Mutations in an antibody Fv against a TusA family sulfurtransferase

An arginine on a helix stood out in this site on a bacterial TusA family sulfurtransferase: both chains of the starting Fv met around it, offering aromatic rings and an aspartate. All structures and changes in binding described here were predicted, and none was measured.

Target: MMEKGIVVDVRGITPDERLKKVSAELDNVNVGELVEIVADDERMLKLAPMMVKSIGKAKFVKSWAAEDGFYHTLVRRE

Starting design: VH: EVQLLESGGRLVQPGGSLTLSCAASGFTVSSDFMSWLRQAPGKGLEWVSGITGRDGRTYYAASVKGRFTISRDNSKNTLYLQMNSLTADDTAVYYCAKDPDELPAGGFFHYWGQGTLVTVSS VL: DIQMTQSPSTLSASVGDRVNITCRASQSVYLFLAWYQQKPGKAPKFLMYKVSTLHTGVPSRFSGSGSGTEFTLTISSLQPDDFATYYCQHGLSDVYTFGQGTKVEIK

Backbone model:
């Protein structure tokens, strides 16, 4: 039985505000848990590793263009 | 090998229009974030406009928004910049640029063309 | 828009000197910072990104440091090929801005 993952929605906001939102949301996530970030900006596919490293609270796992038409990034809280 | 070649720069009068082209080879323009940048004589670098590869979303610096349009023709592997309502402040060498596919760099400019000069003067 | 300010505007130095160029952002750009080198009549050359990651083929005498709002480009022992103008640039937002440039000239 898989638990529903934690989702952070950053659609409709600028890259700098995305970073701030993800950083704040990660404060509420337990170490070792996965978080999925949903963006509407294609550039997220290439920028997510640097964003996650800049935040310094999680490790980058992967990014992909999903069937929902958005861009998803999976990270693990550290 | 990535190559970018700008063309179309010339002398135009204030209020005029001009379209610049950037012929690309060694990659597909629809795969990358492509940009136009410029440099006025004796001045620094200014990013002008960009277009995303997959979704084709366009972005503009405030100084050109509403006057310039970035576009591409994928069948010709070519990026364009349509410039309208030109003023002396638009006089510059215009460069096209791309980020690399393999680095997380979607706001950095790894490859540059050699530039094409636009002069706006009476 | 995030404003990028470089200092000094012009720097006179001799071959072998250690050179430091400073870049300041009006708000944090975190690690989204790149440096470029430009020689007269040429397109800019990408030097490094992510503050300190050198682009392929850039000599190791070039290094970068800093974070957030304050960044430094260092040339540990200036060579004749290094006389050029250097620009910092942030890659954080939807609009990208450059510093005004620092010209490194022969003393």
């Amino acid at each position: 039985m898989m638990e529903k993952g934690i989702v952070v929605d950053v659609r409709g906001i600028t890259p700098d505000e995305r970073l701030k939102k993800v950083s704040a949301e990660l404060d509420n996530v337990n170490v070792g848990e996965l978080v999925e970030i949903v963006a509407d900006d294609e550039r997220m596919l290439k920028l997510a590793p640097m964003m996650v490293k800049s935040i310094g609270k999680a490790k980058f796992v992967k990014s992909w263009a999903a069937e929902d038409g958005f861009y998803h990034t999976l990270v693990r809280r550290e | 090998e990535v190559q970018l070649l700008e063309s179309g720069g010339r002398l135009v009068q204030p209020g005029g229009s001009l379209t610049l082209s950037c012929a690309a080879s060694g990659f597909t323009v629809s795969s990358d974030f492509m940009s136009w940048l410029r440099q006025a004589p004796g001045k620094g670098l200014e990013w002008v406009s960009g277009i995303t590869g997959r979704d084709g979303r366009t972005y503009y610096a405030a100084s050109v928004k509403g006057r310039f349009t970035i576009s591409r023709d994928n069948s010709k592997n070519t990026l364009y910049l349509q410039m309208n309502s030109l003023t002396a402040d638009d006089t510059a060498v215009y460069y096209c640029a791309k980020d690399p596919d393999e680095l997380p760099a979607g706001g950095f400019f790894h490859y540059w063309g050699q530039g094409t000069l636009v002069t706006v003067s009476s | 828009d995030i404003q990028m300010t470089q200092s000094p505007s012009t720097l006179s130095a001799s071959v072998g000197d250690r050179v430091n160029i400073t870049c300041r952002a009006s708000q944090s750009v975190y690690l989204f910072l790149a440096w470029y080198q430009q020689k007269p009549g040429k397109a800019p050359k990408f030097l490094m990104y992510k503050v300190s990651t050198l682009h392929t083929g850039v000599p190791s005498r070039f290094s970068g440091s800093g974070s957030g709002t304050e960044f430094t480009l260092t040339i540990s022992s200036l060579q004749p090929d290094d006389f050029a103008t250097y620009y910092c640039q942030h890659g954080l937002s939807d609009v990208y801005t450059f510093g005004q440039g620092t010209k490194v000239e022969i003393k």

Numbering runs sequentially along each chain, not by an antibody scheme. Binder residues carry VH or VL, while unprefixed residues, such as that arginine, R43, belong to the target. Each mutant was made from and compared with the working design, the best one so far.

1. VL F32→L replaced a CDR-L1 ring that lay against M50 and M51. The predicted change in binding was a decrease, and the mutation was dropped. Leucine reached M50 but not M51, and although VL L31 gained a backbone hydrogen bond to S54, the methionines probably needed the broader ring.

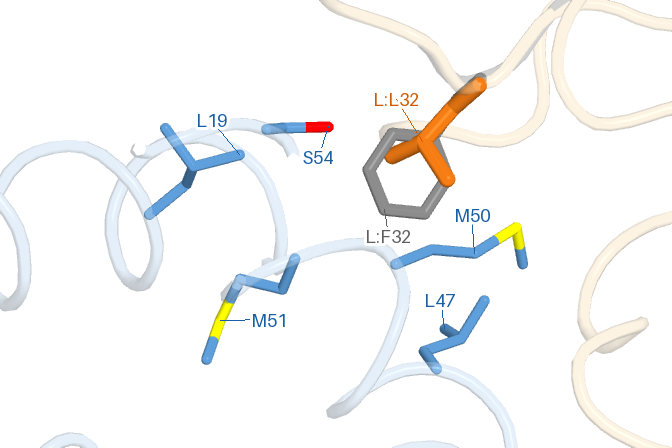
VL F32→L beside M50 and M51, with the old side chain gray, the new one orange and target residues blue. Throughout, dashed lines are the polar contacts of just the one model drawn; the text follows the consensus of the predictions, so the two can differ.

2. VL S93→D changed a CDR-L3 serine that grazed P15 and R43. Swapped into the working design, it left predicted binding about the same and was not kept. Aspartate hydrogen-bonded to T14 and the D16 backbone. Nearness to D16's negative charge, and the loss of salt bridges from VH D32 and VH D99 to K46, may have cancelled that benefit.

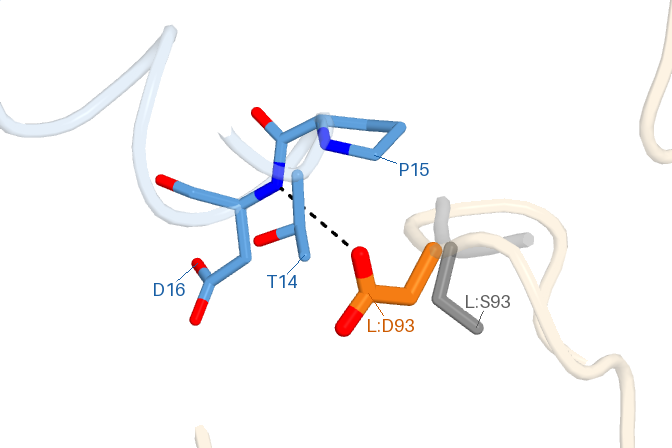
VL S93→D with T14, P15 and D16.

3. VL Y30→I removed a CDR-L1 tyrosine resting on L19 and S54. The model suggested that this greatly hindered recognition of the target, so tyrosine stayed. No reliable binding arrangement emerged; the smaller, branched side chain perhaps covered this patch less well.

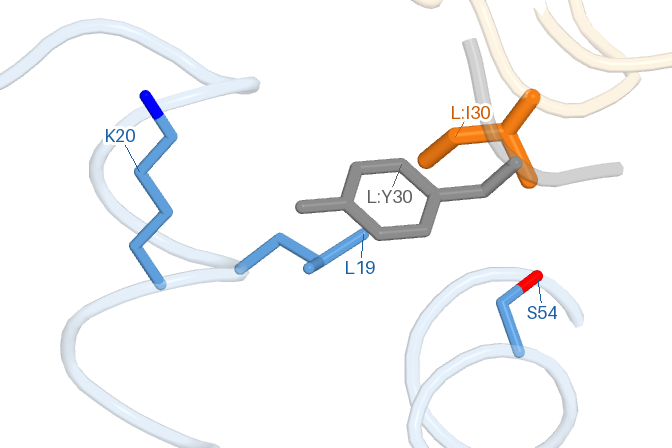
VL Y30→I with L19, K20 and S54.

4. VL F32→E put an acid in place of the ring on M50 and M51. Following this mutation, the Fv was predicted to bind far more weakly, and the mutant was discarded. It could not be placed confidently on the target. A charge among methionines was probably costlier than leucine, which had at least been nonpolar.

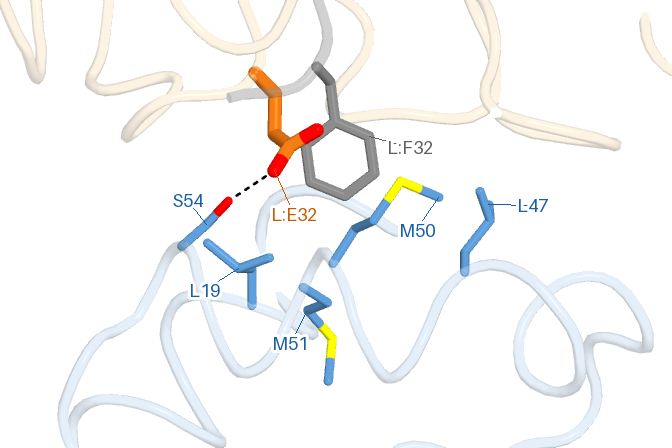
VL F32→E with L47, M50 and M51.

5. VH H110→E altered a CDR-H3 residue with no lasting target contact. Computed binding increased, and the mutation entered the working design. Glutamate made no lasting contact either, so contacts did not explain the gain. Longer-range attraction to R43, K46 and K53 was one possibility.

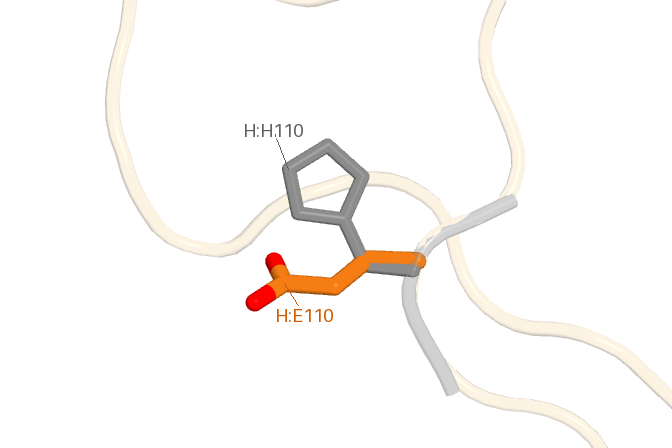
VH H110→E, with no target residue near enough to draw.

6. VL S93→I replaced the serine that now brushed P15, D16 and R43. In the working design, it severely impaired predicted binding and was rejected. The model found no convincing complex. Since aspartate had been tolerated, a branched hydrophobic group probably fitted poorly at this polar edge.

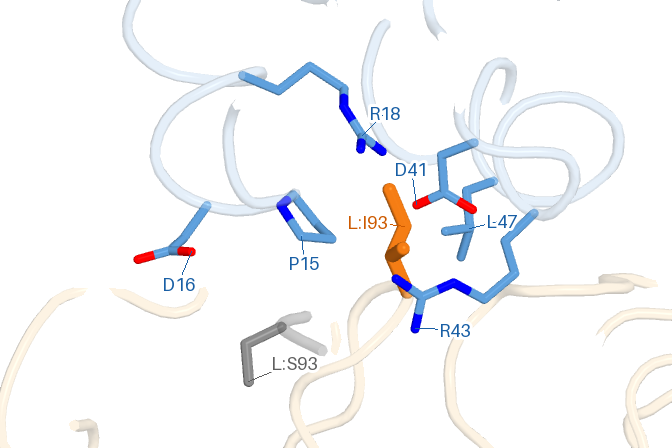
VL S93→I laid onto the earlier design's pose, near P15, D16 and R43.

7. VH D55→N neutralized a CDR-H2 aspartate that leaned on and hydrogen-bonded to Y71, and made a backbone hydrogen bond with E42 despite their like charges. The model suggested little effect on recognition, and aspartate stayed. Asparagine preserved the hydrogen bonds but not the packing on Y71, which may have offset any relief from repulsion.

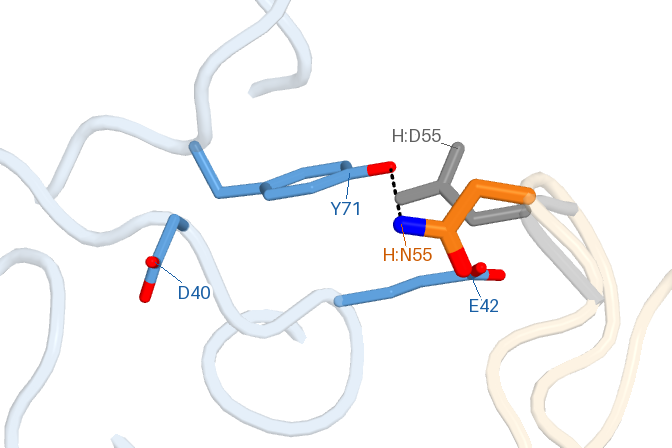
VH D55→N with D40, E42 and Y71.

8. VH R54→W exchanged a CDR-H2 arginine that met E42 through packing and a backbone hydrogen bond. Afterwards the Fv was expected to bind more weakly, and the mutation was dropped. Tryptophan held those contacts, and VH D55 and VH L103 settled against E42 and L47, respectively. The cost probably lay elsewhere: VH D32 and VH D99 lost their salt bridges to K46, and VH D55 its packing on Y71.

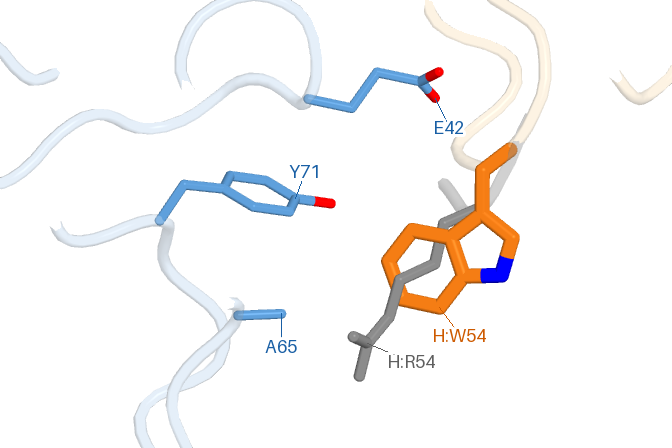
VH R54→W with E42, A65 and Y71.

9. VL D94→I removed the CDR-L3 aspartate that formed a salt bridge with R43 while sitting near the acidic D41. The predicted change was a large decrease in binding, and aspartate was retained. No trustworthy pose was obtained, but depriving R43 of its charge partner was the likely cause.

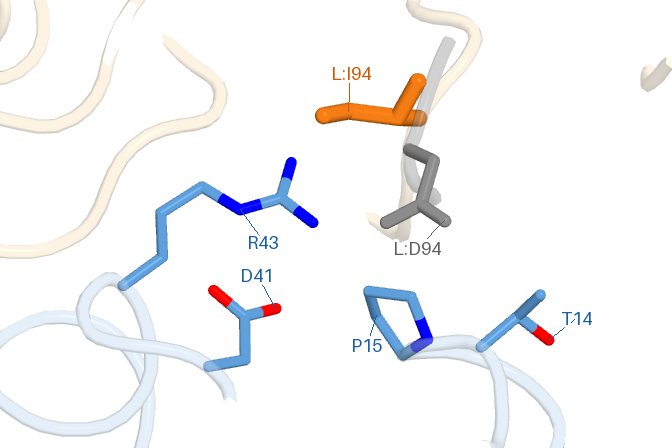
VL D94→I laid onto the earlier design's pose, near P15, D41 and R43.

10. VH P104→D replaced a CDR-H3 proline lying against M50. Introduced into the working design, it greatly boosted predicted binding and was carried forward. Aspartate rested on P49 instead, and VH G106 gained a backbone-to-backbone hydrogen bond with K46. The acid formed no salt bridge, so freeing the loop from proline's constraint may have mattered more than charge.

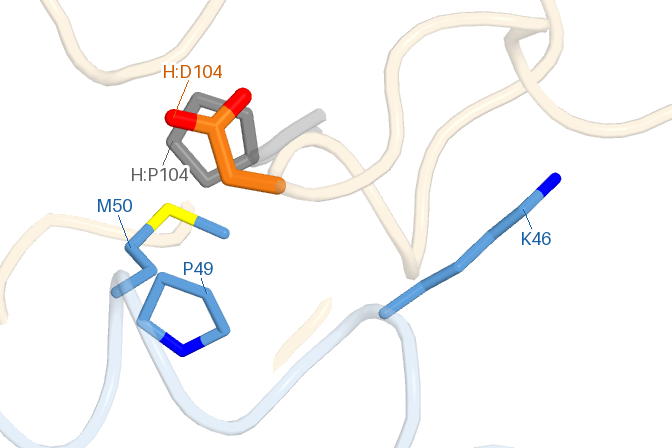
VH P104→D with K46, P49 and M50.

11. VL L33→F enlarged a CDR-L1 residue that had no persistent contact with the target. The model suggested enhanced recognition, and the mutation joined the working design. Phenylalanine also stayed off the target, leaving the gain unexplained by contacts. It may have braced the loop carrying VL Y30 and VL F32.

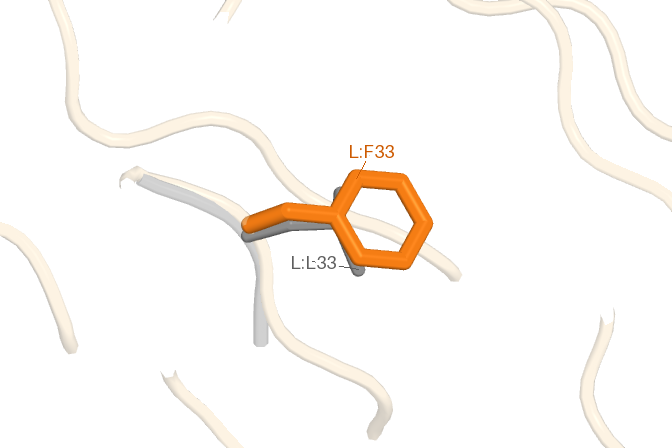
VL L33→F, with no target residue near enough to draw.

12. VH G53→A added a methyl group to a CDR-H2 glycine that skimmed E42. Following the mutation, modelled binding was about as strong as before, and glycine stayed. Alanine made a backbone hydrogen bond with E42, perhaps balanced by the loss of VH R54's packing on Y71 and VH R57's salt bridge to D40.

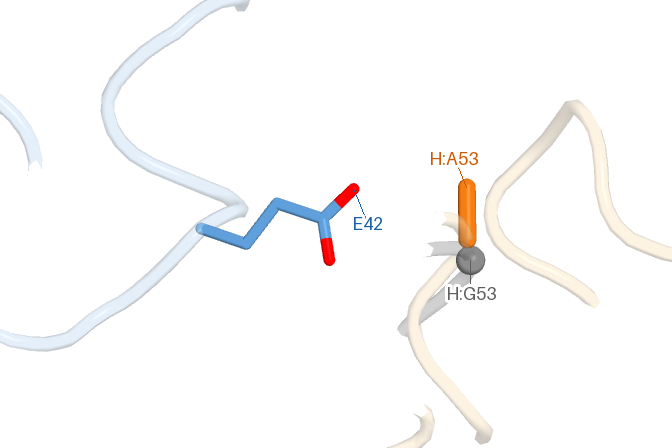
VH G53→A with E42.

13. VL L92→Y replaced a CDR-L3 leucine that sat against D16. Predicted binding showed essentially no change, and the mutant was set aside. Tyrosine still touched D16, hydrogen-bonded to its backbone and reached L19, while VH Y59 lost a hydrogen bond to D41. The trade appeared roughly even.

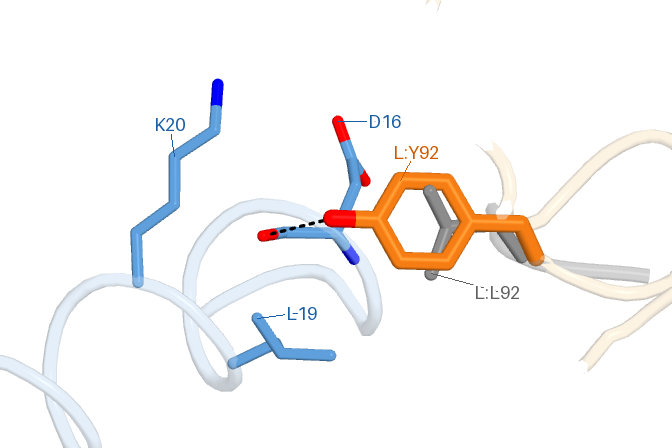
VL L92→Y with D16, L19 and K20.

14. VH T52→W enlarged a CDR-H2 threonine that hydrogen-bonded to E42 and nestled against E42 and R43. Swapped in, it impaired computed binding and was not kept. Tryptophan held only R43. VH R54 traded its contacts with A65 and Y71 for a salt bridge to E42, VH R57 traded its D40 salt bridge for packing on D41, and VH F33 reached K46. The bulky ring probably disturbed a close polar fit.

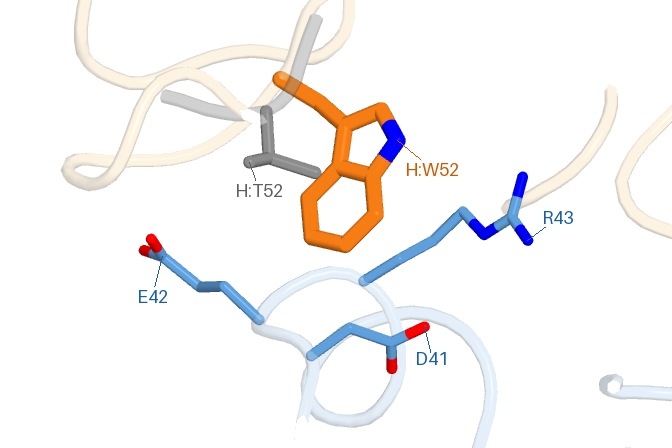
VH T52→W with D41, E42 and R43.

15. VL Y30→I again removed the tyrosine on L19 and S54, now in the updated working design. The model suggested hindered recognition, though less severely than in mutant 3, and tyrosine remained. This time isoleucine touched L19 and S54, but VL L31 lost its backbone hydrogen bond to S54. The ring may have helped position the loop.

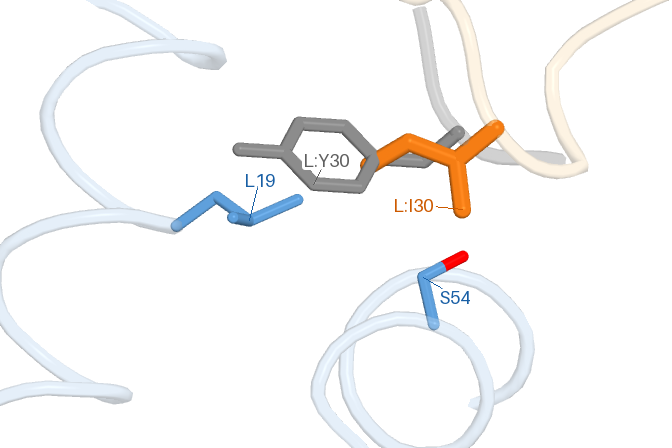
VL Y30→I with L19 and S54.

16. VL D94→E lengthened the acid paired with R43 and close to D41. The resulting Fv was predicted to bind about as strongly as before, and it was not adopted. Glutamate kept the salt bridge, added a backbone hydrogen bond with R43 and avoided D41. VH G53 gained a backbone hydrogen bond with E42, but VH R54 left Y71 and VH R57 lost its D40 salt bridge. Set beside mutant 9, this implied that charge mattered more than length.

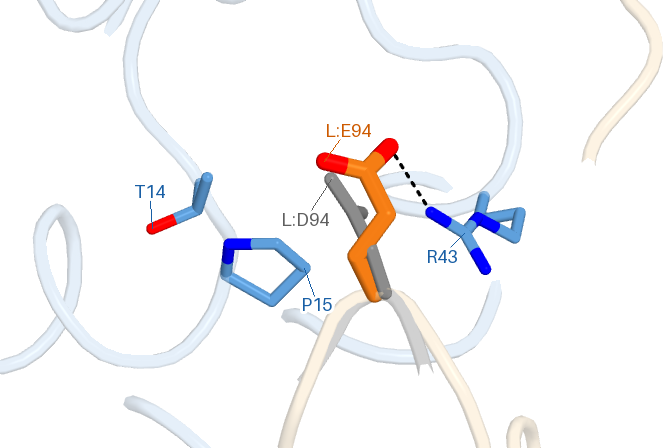
VL D94→E with T14, P15 and R43.

17. VH L103→E placed a charge at a CDR-H3 position in faint contact with L45 and K46. The computed change in binding was negligible, and leucine stayed. Glutamate only grazed those residues and P49, while VH R57 lost its salt bridge to D40. The position seemed too peripheral to pair with K46.

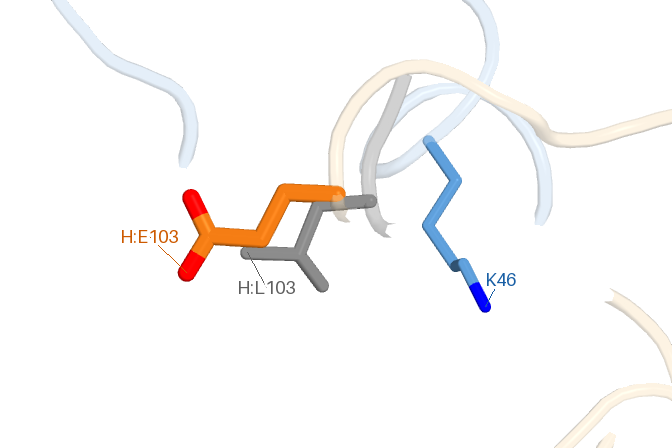
VH L103→E with K46.

18. VH G106→S changed the CDR-H3 glycine whose backbone hydrogen-bonded to that of K46. Placed in the working design, it hardly altered predicted binding and was left out. Serine lay against K46 and L47, which may have compensated for losing that bond and the one from VH Y59 to D41.

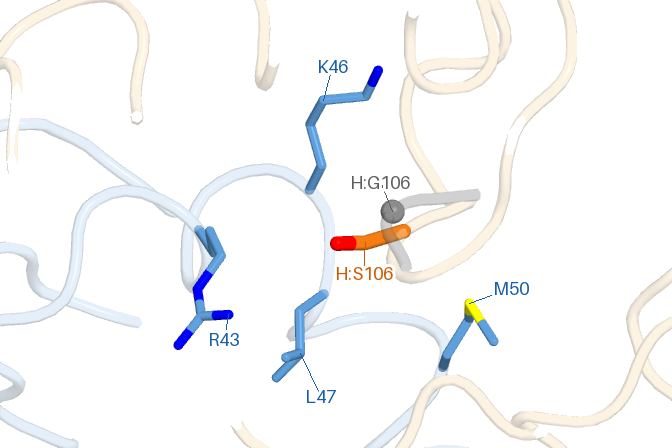
VH G106→S with R43, K46, L47 and M50.

The best design carried VH H110→E, VH P104→D and VL L33→F. It was predicted to bind far better than the starting Fv, with a confidently modelled interface.

Final design: VH: EVQLLESGGRLVQPGGSLTLSCAASGFTVSSDFMSWLRQAPGKGLEWVSGITGRDGRTYYAASVKGRFTISRDNSKNTLYLQMNSLTADDTAVYYCAKDPDELDAGGFFEYWGQGTLVTVSS VL: DIQMTQSPSTLSASVGDRVNITCRASQSVYLFFAWYQQKPGKAPKFLMYKVSTLHTGVPSRFSGSGSGTEFTLTISSLQPDDFATYYCQHGLSDVYTFGQGTKVEIK

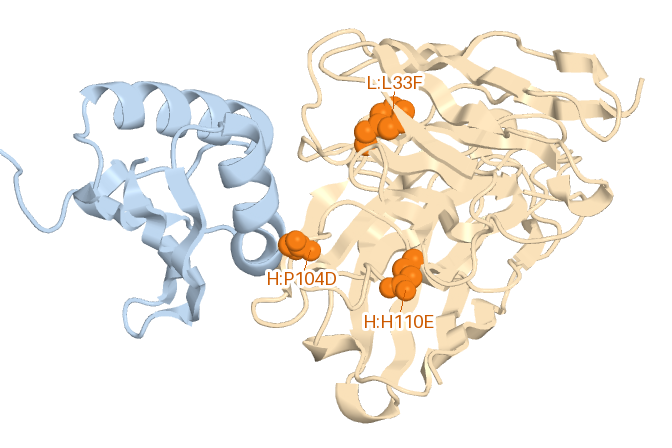
The whole final complex, with the target pale blue, the binder pale orange and the side chains that differ from the start as orange spheres.

The predictions favored a binder with a polar side and an aromatic side. R43 called for an acid at VL 94, either aspartate or glutamate, and was surrounded by VH F33, VH Y59 and VL Y96. Around E42, a small hydrogen-bonding residue suited VH 52, arginine suited VH 54, and aspartate or asparagine served at VH 55. Aromatic rings were preferred at VL 30, over L19 and S54, and at VL 32, over L47, M50 and M51.

Near K46, which paired with VH D99 and the CDR-H3 backbone, the predictions strongly favored aspartate over proline at VH 104. They also favored glutamate at VH 110 and phenylalanine at VL 33, neither in steady contact with the target. They argued against smaller or charged replacements for the CDR-L1 rings, isoleucine at VL 93 or VL 94, and tryptophan at VH 52 or VH 54. Added contacts brought no predicted gain when others were lost in exchange.